# Mutational analysis of a nanobody against dynein light chain Tctex-type 1

A glutamate on a helix near the N terminus of plant dynein light chain Tctex-type 1 distinguishes the site considered here. In the starting nanobody complex, this one side chain lies against a tryptophan, accepts a hydrogen bond from a threonine and pairs with an arginine. Every structure and binding outcome described below is predicted by computation, not measured.

Target sequence: MPPKENEDAMFILDEIKTVIKDSIDEAIGSQQFNHDKVTHWTNGVSESCIKRLAVLNKPFKYVVTTVIMQKNGAGMIMATSCFWDKAADGSNTIRWENKTMYVIVTVFGAAI

Starting nanobody: EVQLVESGGGLVQAGGSLRLSCVASGITIRFDLMAWYRQPPGNERDWVATIADDITLYADSVKGRFTVSRDNAKNTLYLQMNSLEPEDTATYYCWDRDNNIWGQGTLVTVSS

This is the structural model for those sequences.
């Protein structure tokens, strides 16, 4: 039985989730928060995400944001809003954490 | 005529292994974005794995146990399934995303 029609050209959420998780693992692995490395990690996660997305060779423009936040008791609220085509465009956010930090990555894909 | 034909499904005990094949005819899949999906009995179809060029992506539920690959000389996509669990029971479909062609599926049943 073939899948639903939208899957052919779609921003596939489960694939994007895997891209994000693999990118975090590649750039950071099991390391704990480190002020001297955090800028490098932030750039590395974003670059790794873009590299993997480019291989998928889909007609999308992608935006990747990466936030690394040290766990220190502060609260954080993050929200996104998009004016786009809900049927064709999409985003996925992964919140990853270890004992000392959060890593929050969002991938936005706009079909072109 | 363009076709994808899956084979290699069957009955296997938990902990066992199977290799699924997806033979393409009428097209060359060497450079295509190819994927495996599965549909458990009575459930929606789930993404399993994607291969694009040398990049592979896996759903969390199969990572470390399943390997997607292709043999360009045989124009065939493979899914090596190890450490099978009853939850892997499903009809498995291959998909050529670039040409939007699906196979007819092959049934895998994993008994405890």
């Amino acid at each position: 039985m073939p899948p639903k029609e939208n899957e052919d050209a779609m921003f596939i959420l489960d694939e994007i989730k895997t891209v994000i998780k693999d990118s975090i693992d590649e750039a950071i692995g099991s390391q704990q928060f480190n002020h001297d490395k955090v800028t490098h990690w932030t750039n590395g996660v974003s670059e790794s995400c873009i590299k993997r997305l480019a291989v998928l060779n889909k007609p999308f423009k992608y935006v990747v944001t990466t936030v690394i936040m040290q766990k220190n008791g502060a609260g954080m609220i993050m929200a996104t809003s998009c004016f786009w085509d809900k049927a064709a465009d999409g985003s996925n956010t992964i919140r990853w954490e270890n004992k000392t930090m959060y890593v929050i990555v969002t991938v936005f894909g706009a079909a072109i | 005529e363009v076709q994808l034909v899956e084979s290699g499904g069957g009955l296997v005990q938990a902990g066992g292994s199977l290799r699924l094949s997806c033979v393409a005819s009428g097209i060359t899949i060497r450079f295509d974005l190819m994927a495996w999906y599965r549909q458990p009995p009575g459930n929606e179809r789930d993404w399993v794995a994607t291969i694009a060029d040398d990049i592979t992506l896996y759903a969390d539920s199969v990572k470390g146990r399943f390997t997607v690959s292709r043999d360009n000389a045989k124009n065939t996509l493979y899914l090596q399934m190890n450490s099978l669990e009853p939850e892997d029971t499903a009809t498995y479909y291959c998909w050529d995303r670039d040409n939007n062609i699906w196979g007819q599926g092959t049934l895998v049943t994993v008994s405890s």

Residues are numbered sequentially along each chain, without an antibody numbering scheme. The glutamate is target Glu15, and its binder partners are Trp47, Thr50 and Arg97. In the binder's CDR2 loop, Leu57 rests on target Thr18 and Val19, and Ile55 on target Val55. Each round mutates the parent, meaning the best nanobody so far.

## 1. Positions 57 and 97

Mutating leucine 57 to isoleucine and arginine 97 to leucine is predicted to be severely damaging. The variant cannot be placed reliably on the target. Leucine cannot reproduce the arginine's salt bridge to target Glu15, and isoleucine changes the shape presented to target Thr18 and Val19, so either mutation could be responsible.

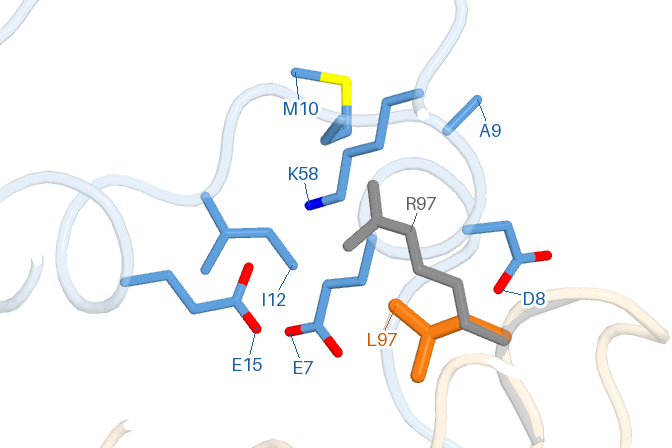
Arginine 97 (gray) to leucine (orange), laid onto the parent's pose, with target residues including Glu15 and Lys58 in blue. The close-ups each come from a single predicted structure, whose polar contacts are dashed; the text goes by what most predictions agree on, which may be fewer bonds.

## 2. Positions 58 and 97

Tyrosine 58 to arginine, with arginine 97 to alanine, ranks far lower than the parent. No dependable binding geometry emerges. Binder Tyr58 hydrogen-bonds to target Thr18 through its backbone, which arginine could also do, whereas alanine 97 forfeits the pairing with target Glu15. The two effects cannot be separated.

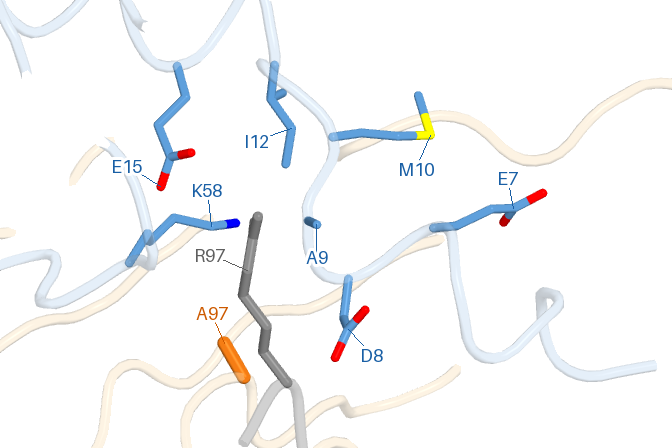
Arginine 97 to alanine, near target Met10, Glu15 and Lys58.

## 3. Positions 33 and 58

Together, leucine 33 to glycine and tyrosine 58 to isoleucine are predicted to be beneficial. In CDR1, glycine gives up the leucine's packing against target Leu56. Binder Ile58 only grazes target Thr18, formerly a hydrogen-bond partner, and binder Trp95 leaves target Glu7. These losses do not explain the gain, and neither mutation can be credited alone. Both pass into the new parent.

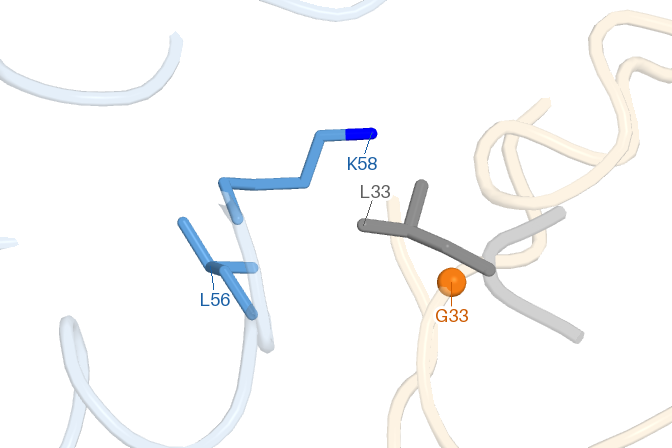
Leucine 33 to glycine, beside target Leu56 and Lys58.

## 4. Position 100

Asparagine 100 to arginine is predicted to stabilize the complex and is carried forward. This CDR3 position exchanges packing against target Asp8 for a glancing contact with target Glu7. Binder Trp95 gains target Ala9, while binder Arg97 loses its salt bridge to target Glu15. A positive charge plausibly suits this acidic stretch of the target even without a fixed ion pair.

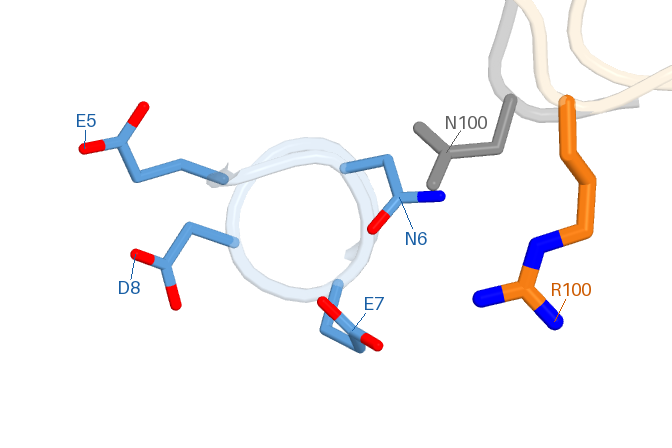
Asparagine 100 to arginine, near target Glu5, Glu7 and Asp8.

## 5. Positions 52 and 57

The combination of alanine 52 to serine and leucine 57 to isoleucine is predicted to be very harmful. The binder's placement becomes uncertain. In the parent, Ala52 sits against target Val55 and Leu56, and Leu57 against target Glu15, Thr18, Val19 and Leu56. Adding a hydroxyl and moving a branch point may disturb adjoining parts of one largely nonpolar patch.

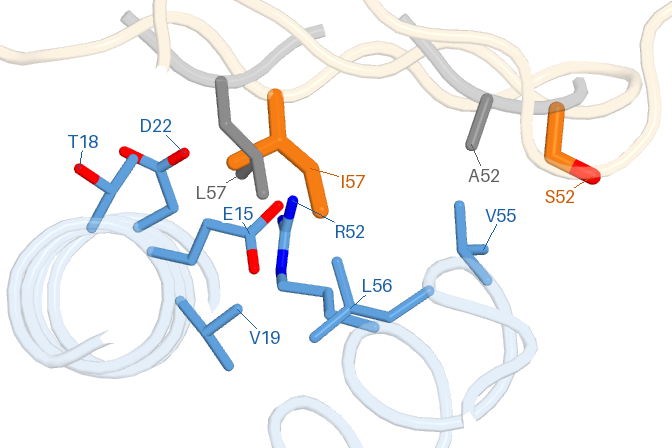
Alanine 52 to serine and leucine 57 to isoleucine, with target Thr18, Val19, Val55 and Leu56.

## 6. Position 52

Alone, alanine 52 to serine ranks lower than the parent. Packing against target Val55 and Leu56 gives way to a hydrogen bond with the Val55 backbone, and binder Arg97 regains target Glu15. The new bond may not repay the cost of removing water from the hydroxyl. The larger loss in round 5 suggests that isoleucine 57 adds damage there.

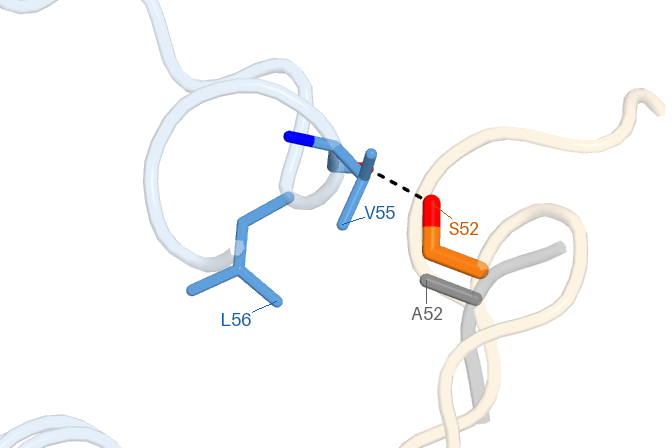
Alanine 52 to serine, beside target Val55 and Leu56.

## 7. Position 55

Isoleucine 55 to glutamate is predicted to be strongly deleterious. The isoleucine lies against target Val55, while the variant yields no trustworthy arrangement of the chains. A carboxylate is probably a poor partner for this hydrophobic surface, despite basic target residues nearby.

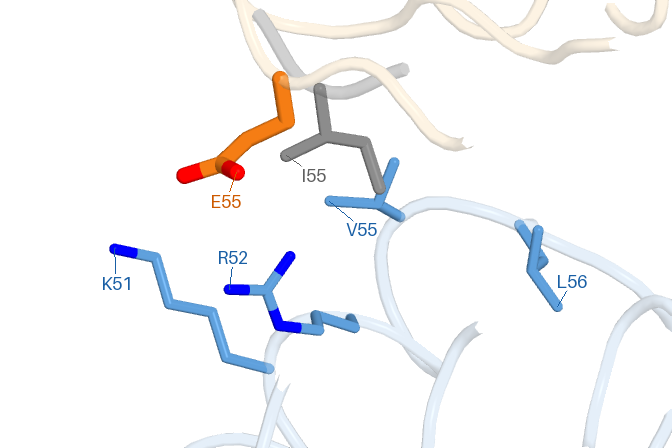
Isoleucine 55 to glutamate, near target Lys51, Arg52, Val55 and Leu56.

## 8. Position 57

Shortening leucine 57 to valine is predicted to destabilize the complex. Valine keeps target Thr18, Val19 and Leu56 but no longer reaches Glu15, and binder Asp60 loses its salt bridge to target Lys17. New contacts from binder Ile55 to target Leu56 and binder Arg97 to target Glu15 apparently do not compensate. The shorter side chain seems to fill the site less well.

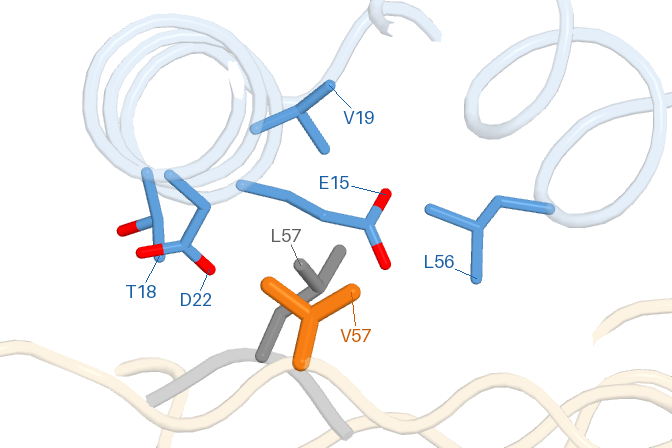
Leucine 57 to valine, among target Glu15, Thr18, Val19 and Leu56.

## 9. Positions 57 and 97

With leucine 57 to phenylalanine and arginine 97 to histidine, the design ranks far lower. Its orientation on the target is unresolved. The phenyl ring may crowd the leucine's site, and histidine may be too short to keep the arginine's hydrogen bond to the target Leu56 backbone and its packing against target Asn57.

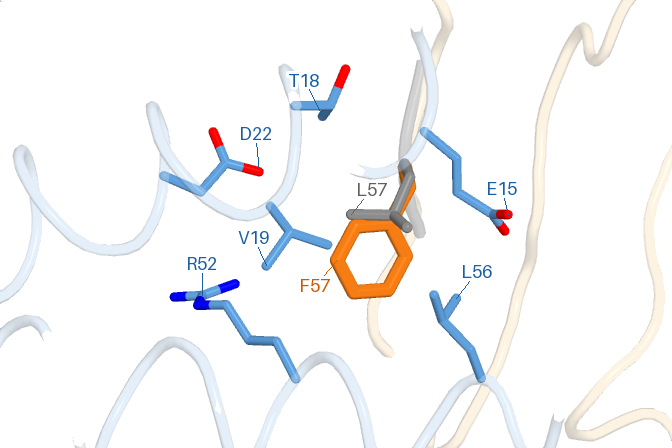
Leucine 57 to phenylalanine, with target Glu15, Thr18, Val19 and Leu56.

## 10. Position 100

Arginine 100 to serine is predicted to be harmful. Whereas arginine only brushes target Glu7, serine lies against target Asp8 and hydrogen-bonds to it. Binder Trp95 loses target Ala9, and binder Arg97 again pairs with target Glu15. Charge may matter more here than a close, neutral contact.

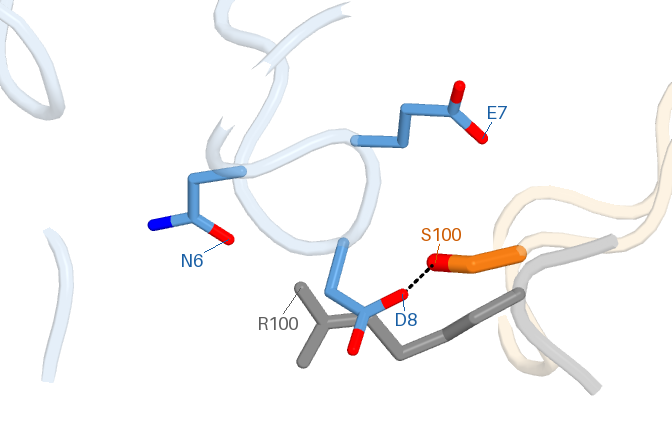
Arginine 100 to serine, near target Asn6, Glu7 and Asp8.

## 11. Position 56

Changing threonine 56 to asparagine is predicted to be highly damaging. Both residues make only marginal contact with target Asp22, so the contacts offer no explanation. One possibility is that the β-branched threonine supports the conformation of CDR2.

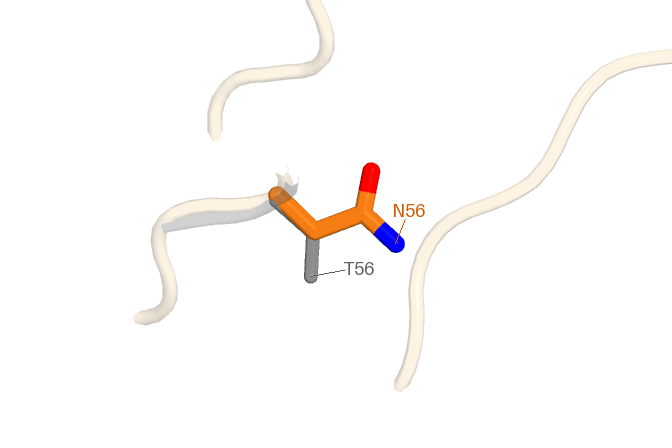
Threonine 56 to asparagine, with no target residue close enough to be drawn.

## 12. Position 58

Reverting isoleucine 58 to tyrosine ranks lower. In the current parent, isoleucine makes a backbone hydrogen bond to target Thr18, which tyrosine merely skims. Binder Trp95 also loses target Ala9, and binder Arg97 regains target Glu15. This supports a contribution from isoleucine itself, but the hydrogen bond is a doubtful cause, since in round 3 it accompanies tyrosine.

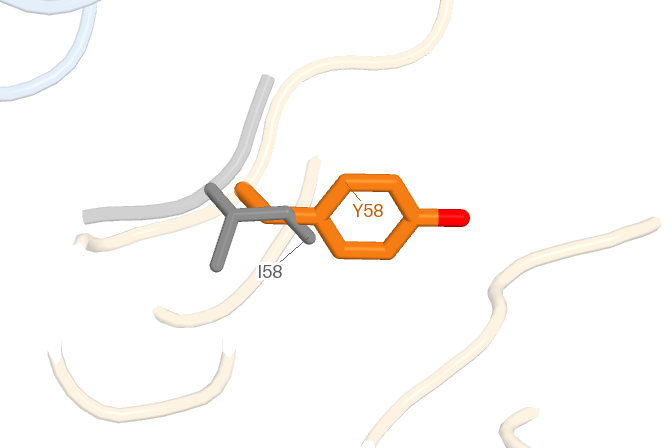
Isoleucine 58 to tyrosine, with no target residue near enough to appear.

## 13. Position 95

Tryptophan 95 to tyrosine is predicted to be deleterious. Packing against target Ala9 is replaced by a faint contact with target Asp8, and the binder shifts. Its Trp47 loses target Ile12 and its Leu57 loses target Glu15, although its Arg97 recovers the salt bridge. The larger indole ring may help set the orientation of the whole nanobody.

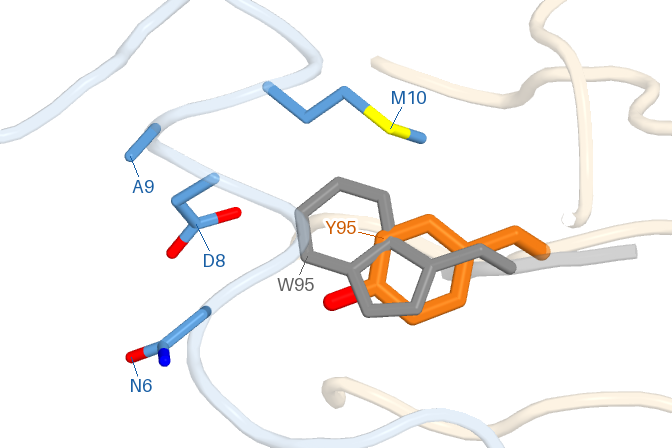
Tryptophan 95 to tyrosine, beside target Asp8, Ala9 and Met10.

## 14. Position 97

Mutating arginine 97 to tryptophan is predicted to destabilize the complex. Arginine bonds to the backbone of target Leu56 and rests on Asn57. Tryptophan instead bonds to the Asn57 backbone and lies against target Met10, Lys58 and Pro59, while binder Leu57 loses target Leu56. The broader packing leaves the decline without an evident explanation.

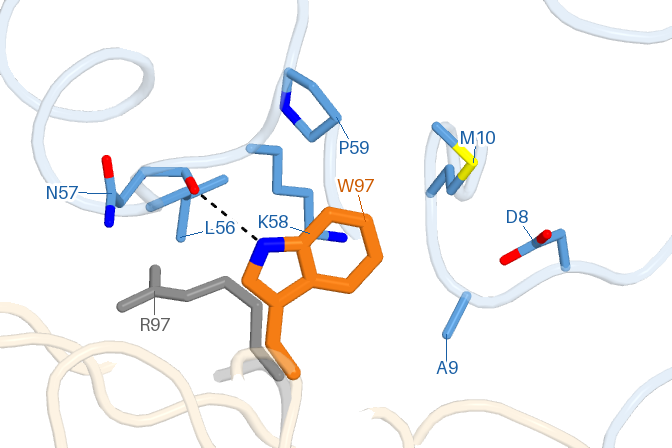
Arginine 97 to tryptophan, among target Met10, Asn57, Lys58 and Pro59.

## 15. Positions 55 and 57

Isoleucine 55 to asparagine, paired with leucine 57 to phenylalanine, is predicted to be severely harmful. The modelled complex is too uncertain for its contacts to be read. A polar amide facing target Val55 and a bulky ring facing target Thr18 and Val19 are both plausible causes.

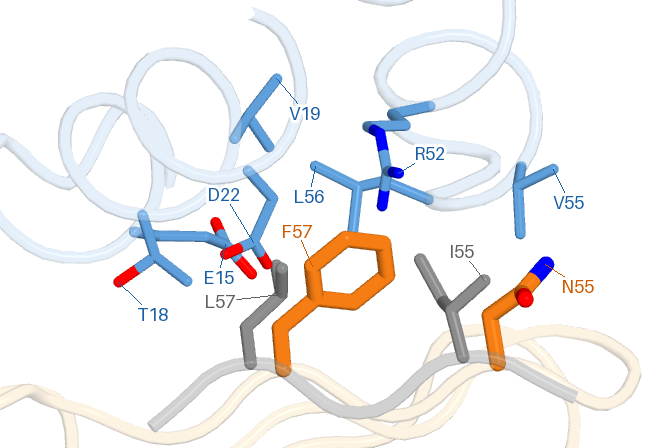
Isoleucine 55 to asparagine and leucine 57 to phenylalanine, with target Thr18, Val19, Val55 and Leu56.

## 16. Position 57

Leucine 57 to tryptophan ranks far lower than the parent. Leucine fits among target Glu15, Thr18, Val19 and Leu56, whereas the variant has no well-defined placement. The indole is probably too large. Together with the valine result, this points to a site that selects for size and shape as well as hydrophobicity.

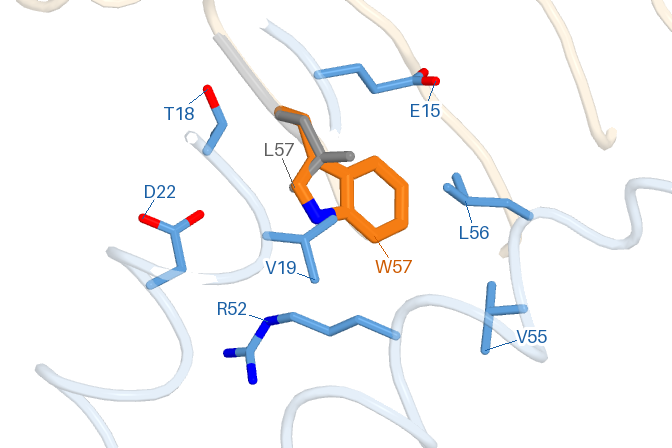
Leucine 57 to tryptophan, laid onto the parent's pose, near target Glu15, Thr18, Val19 and Leu56.

## 17. Position 55

Isoleucine 55 to methionine is predicted to be advantageous, and the variant becomes the parent. Isoleucine contacts only target Val55, while methionine extends to target Arg52 and Leu56 as well. Binder Leu57 meanwhile releases target Leu56. The long, flexible side chain probably covers more of this helix while keeping the nonpolar character that glutamate lacks.

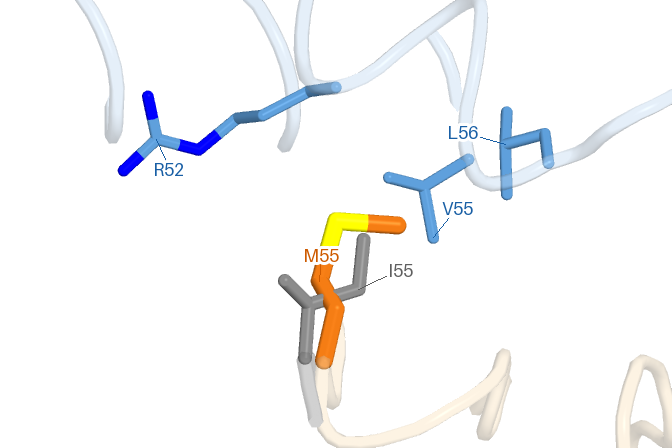
Isoleucine 55 to methionine, beside target Arg52, Val55 and Leu56.

## 18. Position 100

Returning arginine 100 to asparagine is predicted to destabilize the complex greatly. Light contacts with target Glu7 and Pro59 become an equally light one with target Asp8. Binder Arg97 leaves target Asn57 and pairs with target Glu15. As with serine, the loss may reflect the missing positive charge or an indirect effect on Arg97.

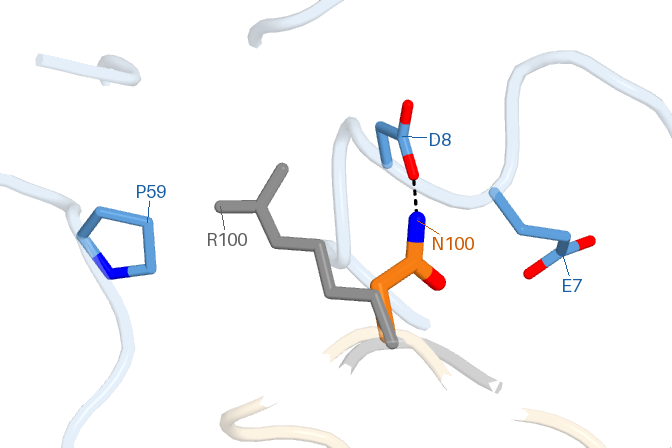
Arginine 100 to asparagine, near target Glu7, Asp8 and Pro59.

## 19. Position 97

Arginine 97 to leucine is predicted to be damaging. Contact with target Lys58 replaces both the hydrogen bond to the target Leu56 backbone and the packing against target Asn57. Binder Trp95 also loses target Met10. Since tryptophan too abandons the Leu56 bond, arginine's particular reach and hydrogen-bonding geometry may be what this position needs.

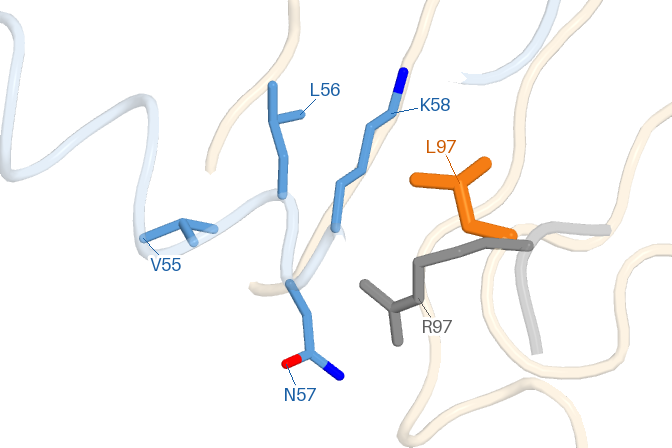
Arginine 97 to leucine, with target Leu56, Asn57 and Lys58.

## The resulting design and the target's preferences

The best design is that of round 17, which ranks far higher than the start and has a confidently predicted interface. It carries leucine 33 to glycine, isoleucine 55 to methionine, tyrosine 58 to isoleucine and asparagine 100 to arginine.

Final nanobody: EVQLVESGGGLVQAGGSLRLSCVASGITIRFDGMAWYRQPPGNERDWVATIADDMTLIADSVKGRFTVSRDNAKNTLYLQMNSLEPEDTATYYCWDRDNRIWGQGTLVTVSS

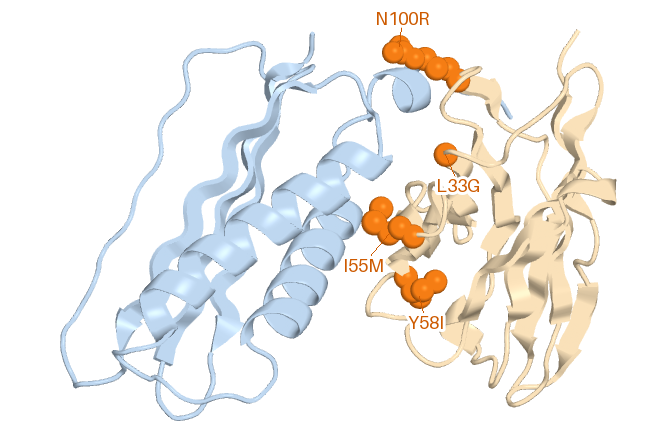
The final complex, with the target in pale blue, the binder in pale orange and the side chains that differ from the start as orange spheres.

The predictions favor a closely fitted, nonpolar CDR2 face: a small alanine at 52 and a flexible methionine at 55 over target Val55 and Leu56, and leucine at 57 against target Glu15, Thr18 and Val19. Binder Thr56 and Ile58 are also preferred, for unclear reasons, while Gly33 is never tested alone.

Around this face, binder Trp47 and Thr50 engage target Glu15, binder Asp60 pairs with target Lys17 and Lys21, and binder Lys63 with target Asp22. These positions are not mutated, so their importance is inferred from contacts only.

In CDR3, the predictions favor tryptophan at 95 against target Met10, arginine at 97 reaching the target Leu56 backbone, and arginine at 100 near the acidic N-terminal segment. They disfavor polar side chains at 52, a negative charge at 55, smaller or bulkier residues at 57, and short neutral ones at 100. An extra polar contact is no guarantee of better predicted binding: the salt bridge from binder Arg97 to target Glu15, once lost, returns only in variants that rank lower.